Researcher: A phenylalanine on a helix near the start of the chain marks the site on our target, the multifunctional methyltransferase subunit Trm112.

The target sequence is: MKLLTLNFLTCAVKACKSTSASFPLHPKECSLVSNDIPLNTALLLNILPRIDWKALCVIASELSFPALPPTPPTPEALQEDEKMMKELHTLLLETEIDEGSLVCANCGHEYRVKEGIGNFLLPGHLV

The starting minibinder, 63 residues long, is: GEWLRRIPVLYLNIKSEEFLDEFLIQFFIIKDKEEKKKLIEDFKKKYPEHKRIFDKFEKLLEQ

Predicted complex (target, then binder):
Amino acid sequence: MKLLTLNFLTCAVKACKSTSASFPLHPKECSLVSNDIPLNTALLLNILPRIDWKALCVIASELSFPALPPTPPTPEALQEDEKMMKELHTLLLETEIDEGSLVCANCGHEYRVKEGIGNFLLPGHLV
Amino acid sequence: GEWLRRIPVLYLNIKSEEFLDEFLIQFFIIKDKEEKKKLIEDFKKKYPEHKRIFDKFEKLLEQ
């Protein structure tokens, strides 16, 4: 599961639907794998406005990545910053969670990741 | 924003998750609602075993 995908997911437990504490899901005891993906500058520039940057900074810190700037670059600034472009490509597109858990900070529910696959199924009484 | 507030309820085998990542990236890049509908229809045809997931995204567009 790509690290970018965490920026698109919220906890789906019924009690979590109305609270911002349901996002992001937090990695717990996660192992990471790296996949070699051709740099796609256009993709990164297009997805950048959709990224919750604060959540990305939190997750990157929790996974022991180098600190990101506290504010996101504009797409124009990113286009001219080859170093940041490559860092975001590595972090968002080449970094995958292979094993571990994704934990909701609101309800404590643990979504298991095994062999790169997140288990996002919930029992009916929790949804 | 156009990001999801809830996790799609799904159980994925190893190869099935890779299609979801690809789908979500495209879904959030596309700005036009009709292009998003076409993306959903294309993925429904490609992954008929995951129709329930794409039906949920179709409902999200209608909100």

Modeller: Every structure and binding effect we discuss is predicted rather than measured. Each step makes several mutations in the baseline, the best binder so far, so its outcome belongs to them jointly.

Researcher: If we mutate Ile14 to Val and Phe28 to Tyr, do we lose affinity?

Modeller: Yes, predicted affinity falls, so we keep the starting design. There, binder Phe28 rests on target Phe8, and binder Ile14 grazes target Ile117. The mutant cannot be placed reliably, so contacts offer no explanation.

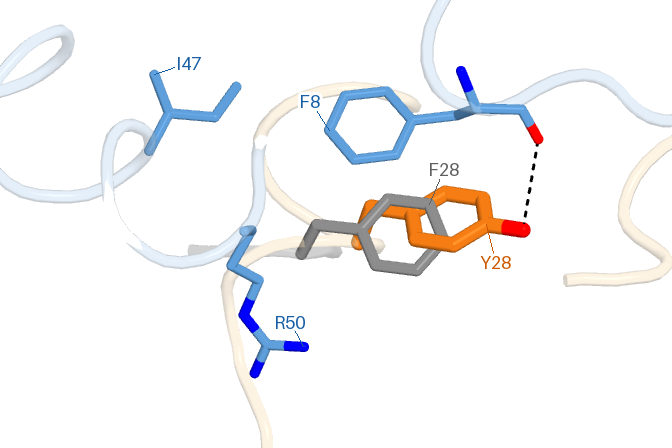
Phe28 to Tyr, with the old side chain gray, the new one orange, and target Phe8, Ile47 and Arg50 blue. Dashes in these pictures mark polar contacts in a single prediction; some don't hold up in repeat predictions, and the text doesn't count them.

Researcher: Is binding preserved, improved or reduced following Leu10 to Asn, Asn13 to Gly, Glu17 to Asp and Ile29 to Ala?

Modeller: Improved, in the prediction, making this the baseline. Binder Asn10 settles against target Ala12, whereas leucine only brushes target Phe120 and Leu121, which Gly13 now approaches. Ala29 keeps contact with target Asn46 and Ile47, while Asp17 gives up target Met1 and Ile117. The binder's loop may fit better overall.

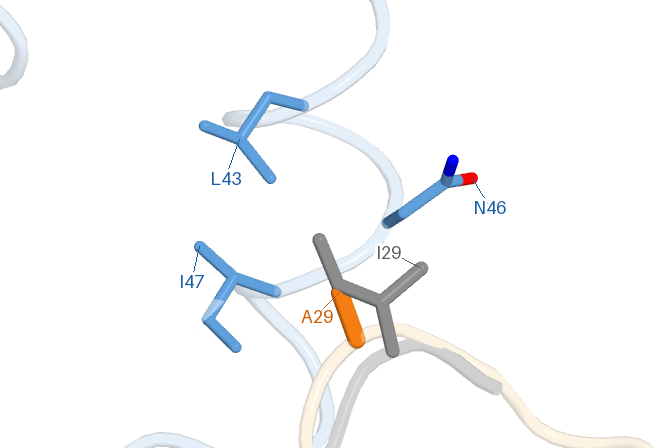
Ile29 to Ala, beside target Leu43, Asn46 and Ile47.

Researcher: Do Ile14 to Thr and Leu24 to Met give the target a stronger partner?

Modeller: No, a roughly equivalent one is predicted, and the baseline stays. Threonine lies against target Asn119 and Leu121 as isoleucine does, and either residue at 24 makes only glancing contact.

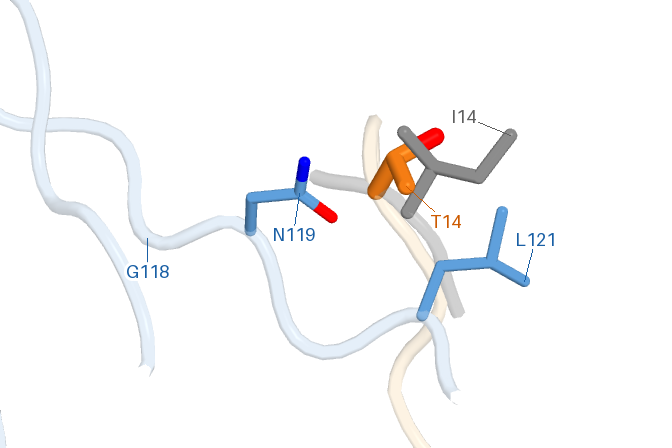
Ile14 to Thr, beside target Gly118, Asn119 and Leu121.

Researcher: If we change Leu24 to Phe and Lys31 to Ser, does affinity drop?

Modeller: Yes, computed affinity drops. Phe24 presses more fully on target Thr5, Phe8 and Leu9, but binder Arg6 and Ile7 lose their packing on that patch, suggesting that the ring competes with the loop. Position 31 skims target Arg50 either way.

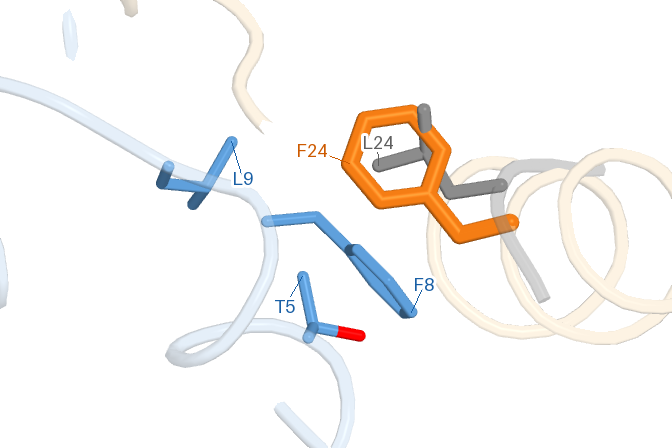
Leu24 to Phe, beside target Thr5, Phe8 and Leu9.

Researcher: How does binding fare after Ile14 to Val, Leu24 to Tyr, Phe28 to Ile and Ala29 to Ile?

Modeller: It is predicted to weaken. Position 14 loses target Leu121, position 28 loses target Phe8, and position 29 loses target Ile47. Tyr24 reaches target Phe8, but an aromatic ring here again coincides with lost packing by binder Arg6 and Ile7.

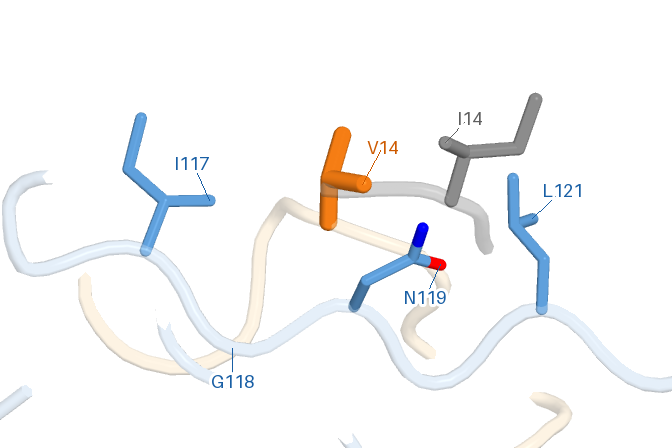
Ile14 to Val, beside target Ile117, Asn119 and Leu121.

Researcher: Could you check whether Ile14 to Tyr and Lys15 to Gly make a stronger partner?

Modeller: Yes, a stronger one is predicted, and it becomes the baseline. Tyr14 adds target Ile117 to the contacts with Asn119 and Leu121. Where lysine hardly touches, Gly15 forms a backbone hydrogen bond with target Gly118. The ring offers more surface, and glycine's flexibility may let the backbones meet.

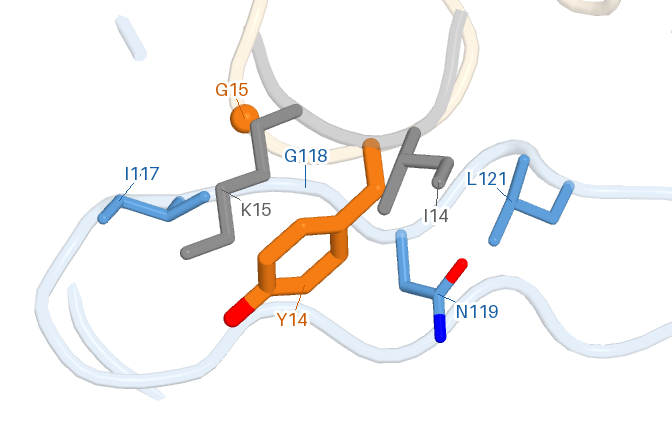
Ile14 to Tyr and Lys15 to Gly, beside target Ile117, Gly118, Asn119 and Leu121.

Researcher: Do we lose affinity with Ile7 to Val, Asp17 to Tyr, Asp21 to Gln and Phe28 to Tyr?

Modeller: Yes, modelled affinity falls sharply. Position 7 loses target Leu9, position 28 loses target Phe8, and binder Leu20 and Leu24 leave target Thr5. Gln21 keeps the aspartate's hydrogen bonds and Tyr17 finds new contacts, but apparently these cannot replace the hydrophobic packing.

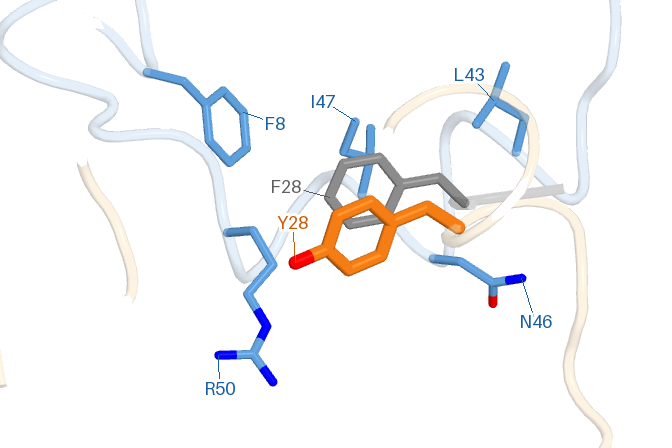
Phe28 to Tyr, beside target Phe8, Asn46, Ile47 and Arg50.

Researcher: Is binding preserved, improved or reduced following Ile25 to Val and Lys56 to Phe?

Modeller: Improved, as computed, and both carry forward. Lys56, on the binder's third helix, has no stable contact, whereas Phe56 meets target Phe8, as binder Arg6 now does again. Enclosing that ring plausibly outweighs the contact with target Leu93 that Val25 gives up.

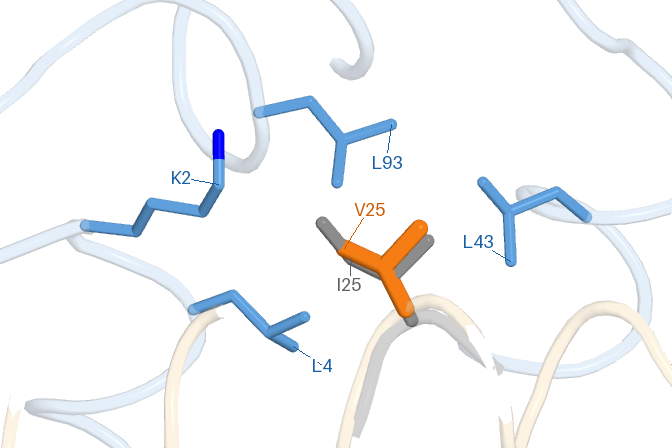
Ile25 to Val, beside target Lys2, Leu4, Leu43 and Leu93.

Researcher: Do Asn10 to Leu and Tyr14 to Val give the target a stronger partner?

Modeller: No, a far weaker one is predicted. Position 10 moves from target Ala12 to Val127, and Val14 no longer reaches target Ile117. Binder Arg6 and Pro8 also lose contacts, so the disturbance seems to spread along the loop.

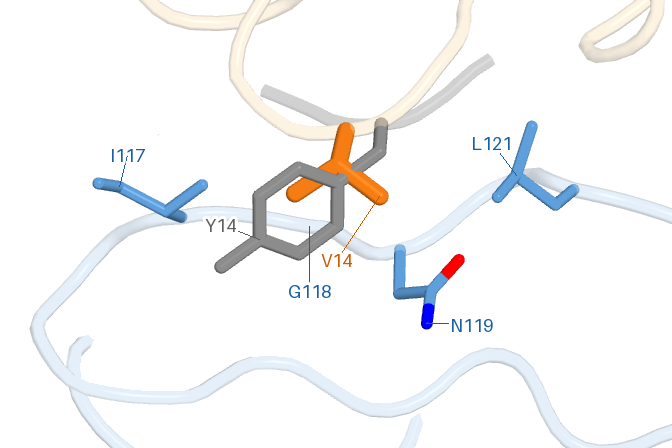
Tyr14 to Val, beside target Ile117, Asn119 and Leu121.

Researcher: If we mutate Val9 to Phe, Val25 to Leu, Phe28 to Met and Lys31 to Gly, do we lose affinity?

Modeller: Yes, the predicted loss is large. Phe9 loses the backbone bond to target Thr10 and the packing on target Tyr111, perhaps because its bulk fits poorly. Met28 loses the bond to target Asn46, Leu25 trades target Lys2 for Leu43, and Gly31 makes no lasting contact. Binder Arg6 loosens too.

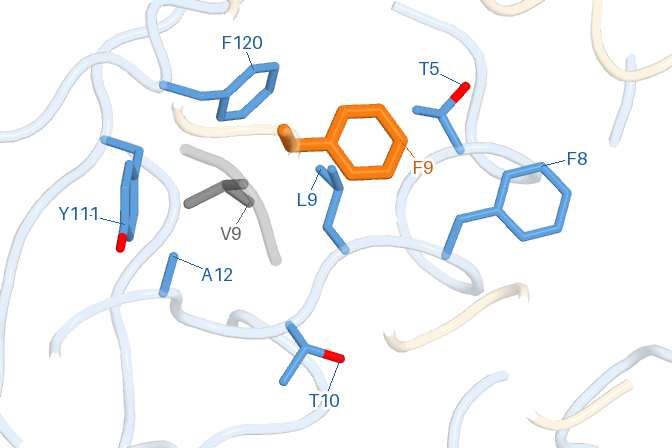
Val9 to Phe, beside target Leu9, Thr10, Tyr111 and Phe120.

Researcher: What happens to binding after Ile7 to Asn and Val25 to Ile?

Modeller: It is greatly reduced in the prediction. Binder Ile7 pairs its backbone with target Phe8 and Thr10 and lies against target Phe8 and Leu9. Asn7 holds none of this, and the binder shifts. Position 25 touches target Lys2 either way, so a polar residue on a greasy patch is the likelier cause.

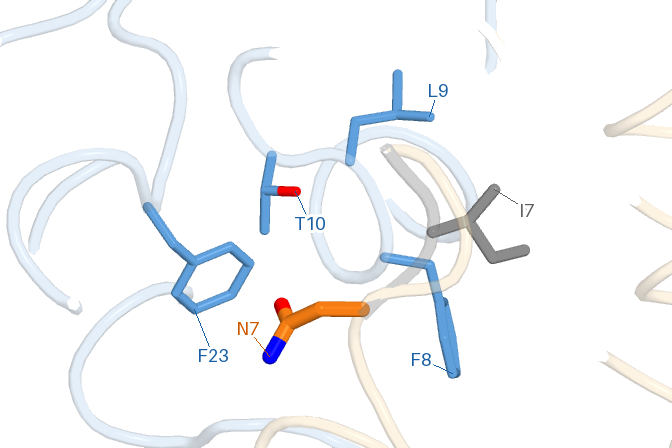
Ile7 to Asn, beside target Phe8, Leu9, Thr10 and Phe23.

Researcher: Would Ile7 to Thr and Glu18 to Met make a stronger partner than the baseline?

Modeller: No, a much weaker one is expected. Thr7 keeps the backbone pairing but loses the side-chain packing, and binder Phe56 leaves target Phe8. Position 18 still touches target Ile117. Backbone bonds alone seem insufficient at position 7.

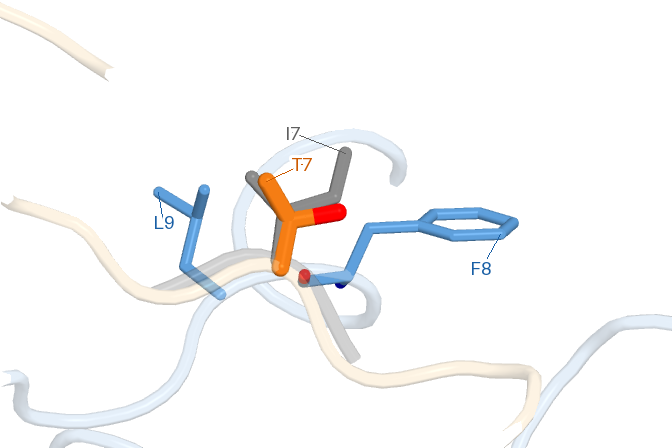
Ile7 to Thr, beside target Phe8 and Leu9.

Researcher: Do Pro8 to Gln and Gln63 to Tyr cost us affinity?

Modeller: Yes, computed affinity falls. Position 8 swaps target Ala12 for Lys17, and binder Arg6 loses its bond to the backbone of target Asn7. Proline's rigidity may help shape this loop. Position 63 remains at the fringe of target Arg50.

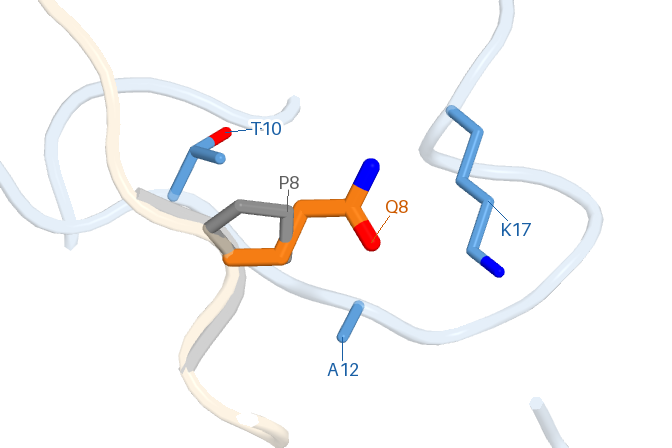
Pro8 to Gln, beside target Thr10, Ala12 and Lys17.

Researcher: Is binding preserved, improved or reduced following Lys31 to Ser and Leu60 to Gln?

Modeller: Reduced, as modelled. Binder Leu60 packs against target Arg50 and shares a backbone hydrogen bond with it, while neither new residue holds a contact. Binder Lys36 also comes near that arginine, possibly adding repulsion.

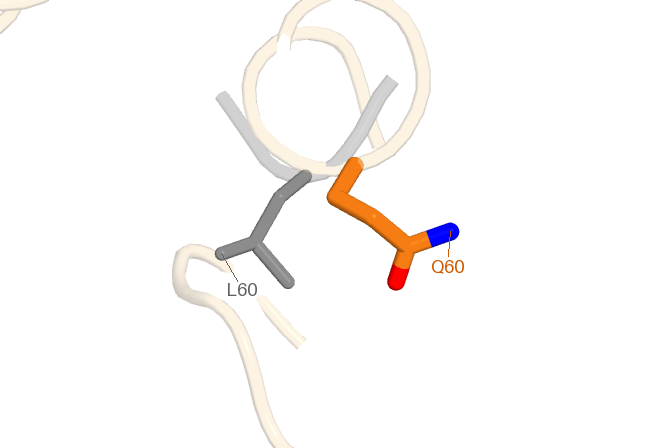
Leu60 to Gln, with the old binder overlaid on the new pose and no target residue near enough to draw.

Researcher: Could you check whether Arg6 to Val, Gly13 to Val, Asp21 to Gln and Ala29 to Thr give a stronger partner?

Modeller: No, the predicted partner is far weaker. Binder Arg6 hydrogen-bonds to target Asn7 and Arg50 and lies across target Phe8, Thr10 and Phe23; valine keeps only Thr10. Val13 loses the backbone bond to target Phe120, and Gln21 the bonds to target Lys2 and Thr5. Gln21 keeps those in the earlier combination, so context probably matters. Position 29 stays marginal.

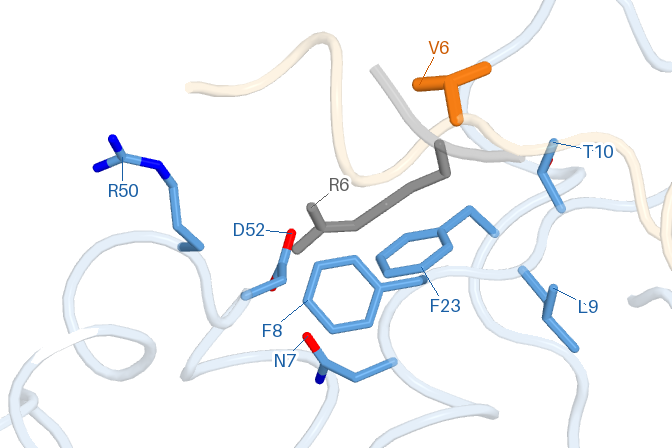
Arg6 to Val, beside target Asn7, Phe8, Thr10, Phe23 and Arg50.

Researcher: If we change Leu24 to Ile and Gln63 to Tyr, do we lose affinity?

Modeller: Yes, predicted affinity falls, though the contacts say little about why. Both residues at 24 touch target Leu4, Thr5 and Phe8. Position 63 loses a faint contact, and binder Asp17 leaves target Phe120.

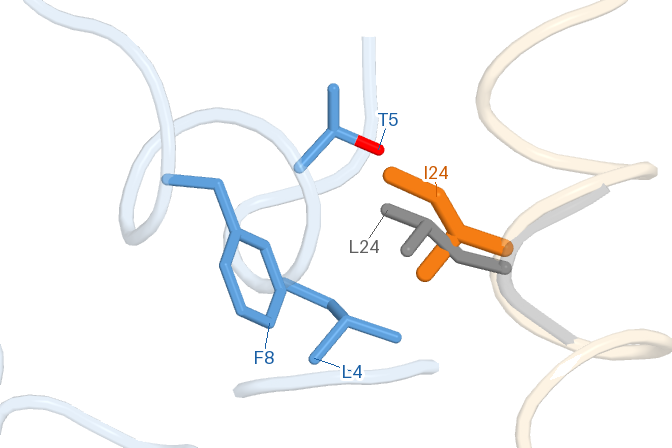
Leu24 to Ile, beside target Leu4, Thr5 and Phe8.

Researcher: How does binding respond to Val9 to Ala and Glu18 to Lys?

Modeller: It is predicted to improve, giving a new baseline. Lys18 exchanges contact with target Ile117 for a salt bridge to target Glu96, which may also offset the repulsion from nearby binder Asp21. Ala9 loses target Leu9 but keeps Thr10, Tyr111 and Phe120. Binder Gly13 gains a backbone bond to target Leu121, suggesting a closer-fitting loop.

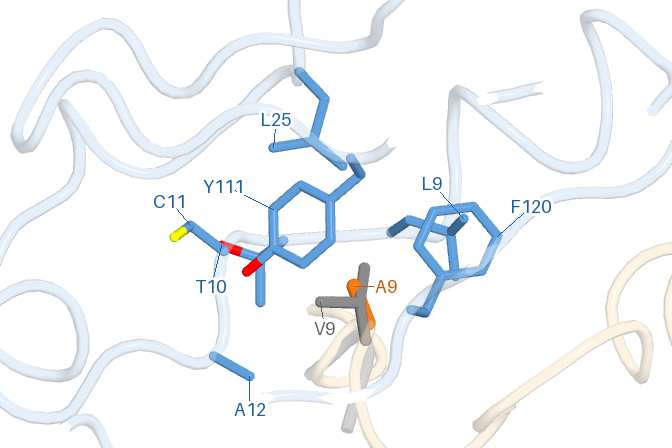
Val9 to Ala, beside target Leu9, Thr10, Tyr111 and Phe120.

Researcher: Do Ala9 to Tyr and Asp21 to Val give the target a stronger partner?

Modeller: No, a weaker one is predicted. Tyr9 touches more of the target, including Met1 and Leu25, but loses target Tyr111. Val21 removes the like charge near target Glu96, yet cannot make the aspartate's hydrogen bonds to target Lys2 and Thr5, which may matter more.

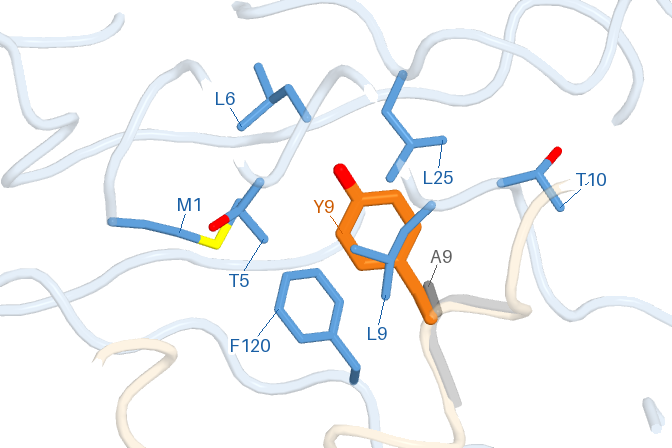
Ala9 to Tyr, beside target Met1, Leu9, Thr10, Leu25 and Phe120.

Researcher: Which design is best overall?

Modeller: The baseline reached with Val9 to Ala and Glu18 to Lys, predicted to bind far better than the start. It also carries Asn10, Gly13, Tyr14, Gly15, Asp17, Val25, Ala29 and Phe56.

Its sequence is: GEWLRRIPANYLGYGSDKFLDEFLVQFFAIKDKEEKKKLIEDFKKKYPEHKRIFDFFEKLLEQ

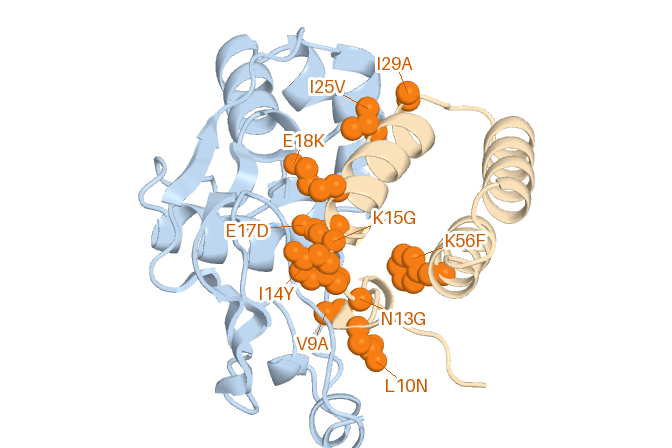
The whole final complex, with the target pale blue, the binder pale orange, and side chains that differ from the start as orange spheres.

Researcher: What does this target want from a binder?

Modeller: No mutation appears alone, so each preference is an inference. The predictions favor surrounding target Phe8 with hydrophobic side chains, namely binder Ile7, Leu24, Phe28 and Phe56, along with the long, hydrogen-bonding Arg6. Binder Leu60 covers target Arg50 nearby.

They also favor a binder loop that pairs backbone to backbone with the target, using rigid Pro8, small Ala9, polar Asn10, and glycines at 13 and 15 around aromatic Tyr14. On the binder's first helix, they favor Asp21 for hydrogen bonds to target Lys2 and Thr5, and a positive charge at 18 facing target Glu96.

They disfavor combinations that shorten binder Arg6, put polar residues at 7 or 60, add aromatic rings at 9 or 24, or replace Phe28 or Asp21. Extra contacts from a larger side chain are worth having only if the rest of the interface stays seated.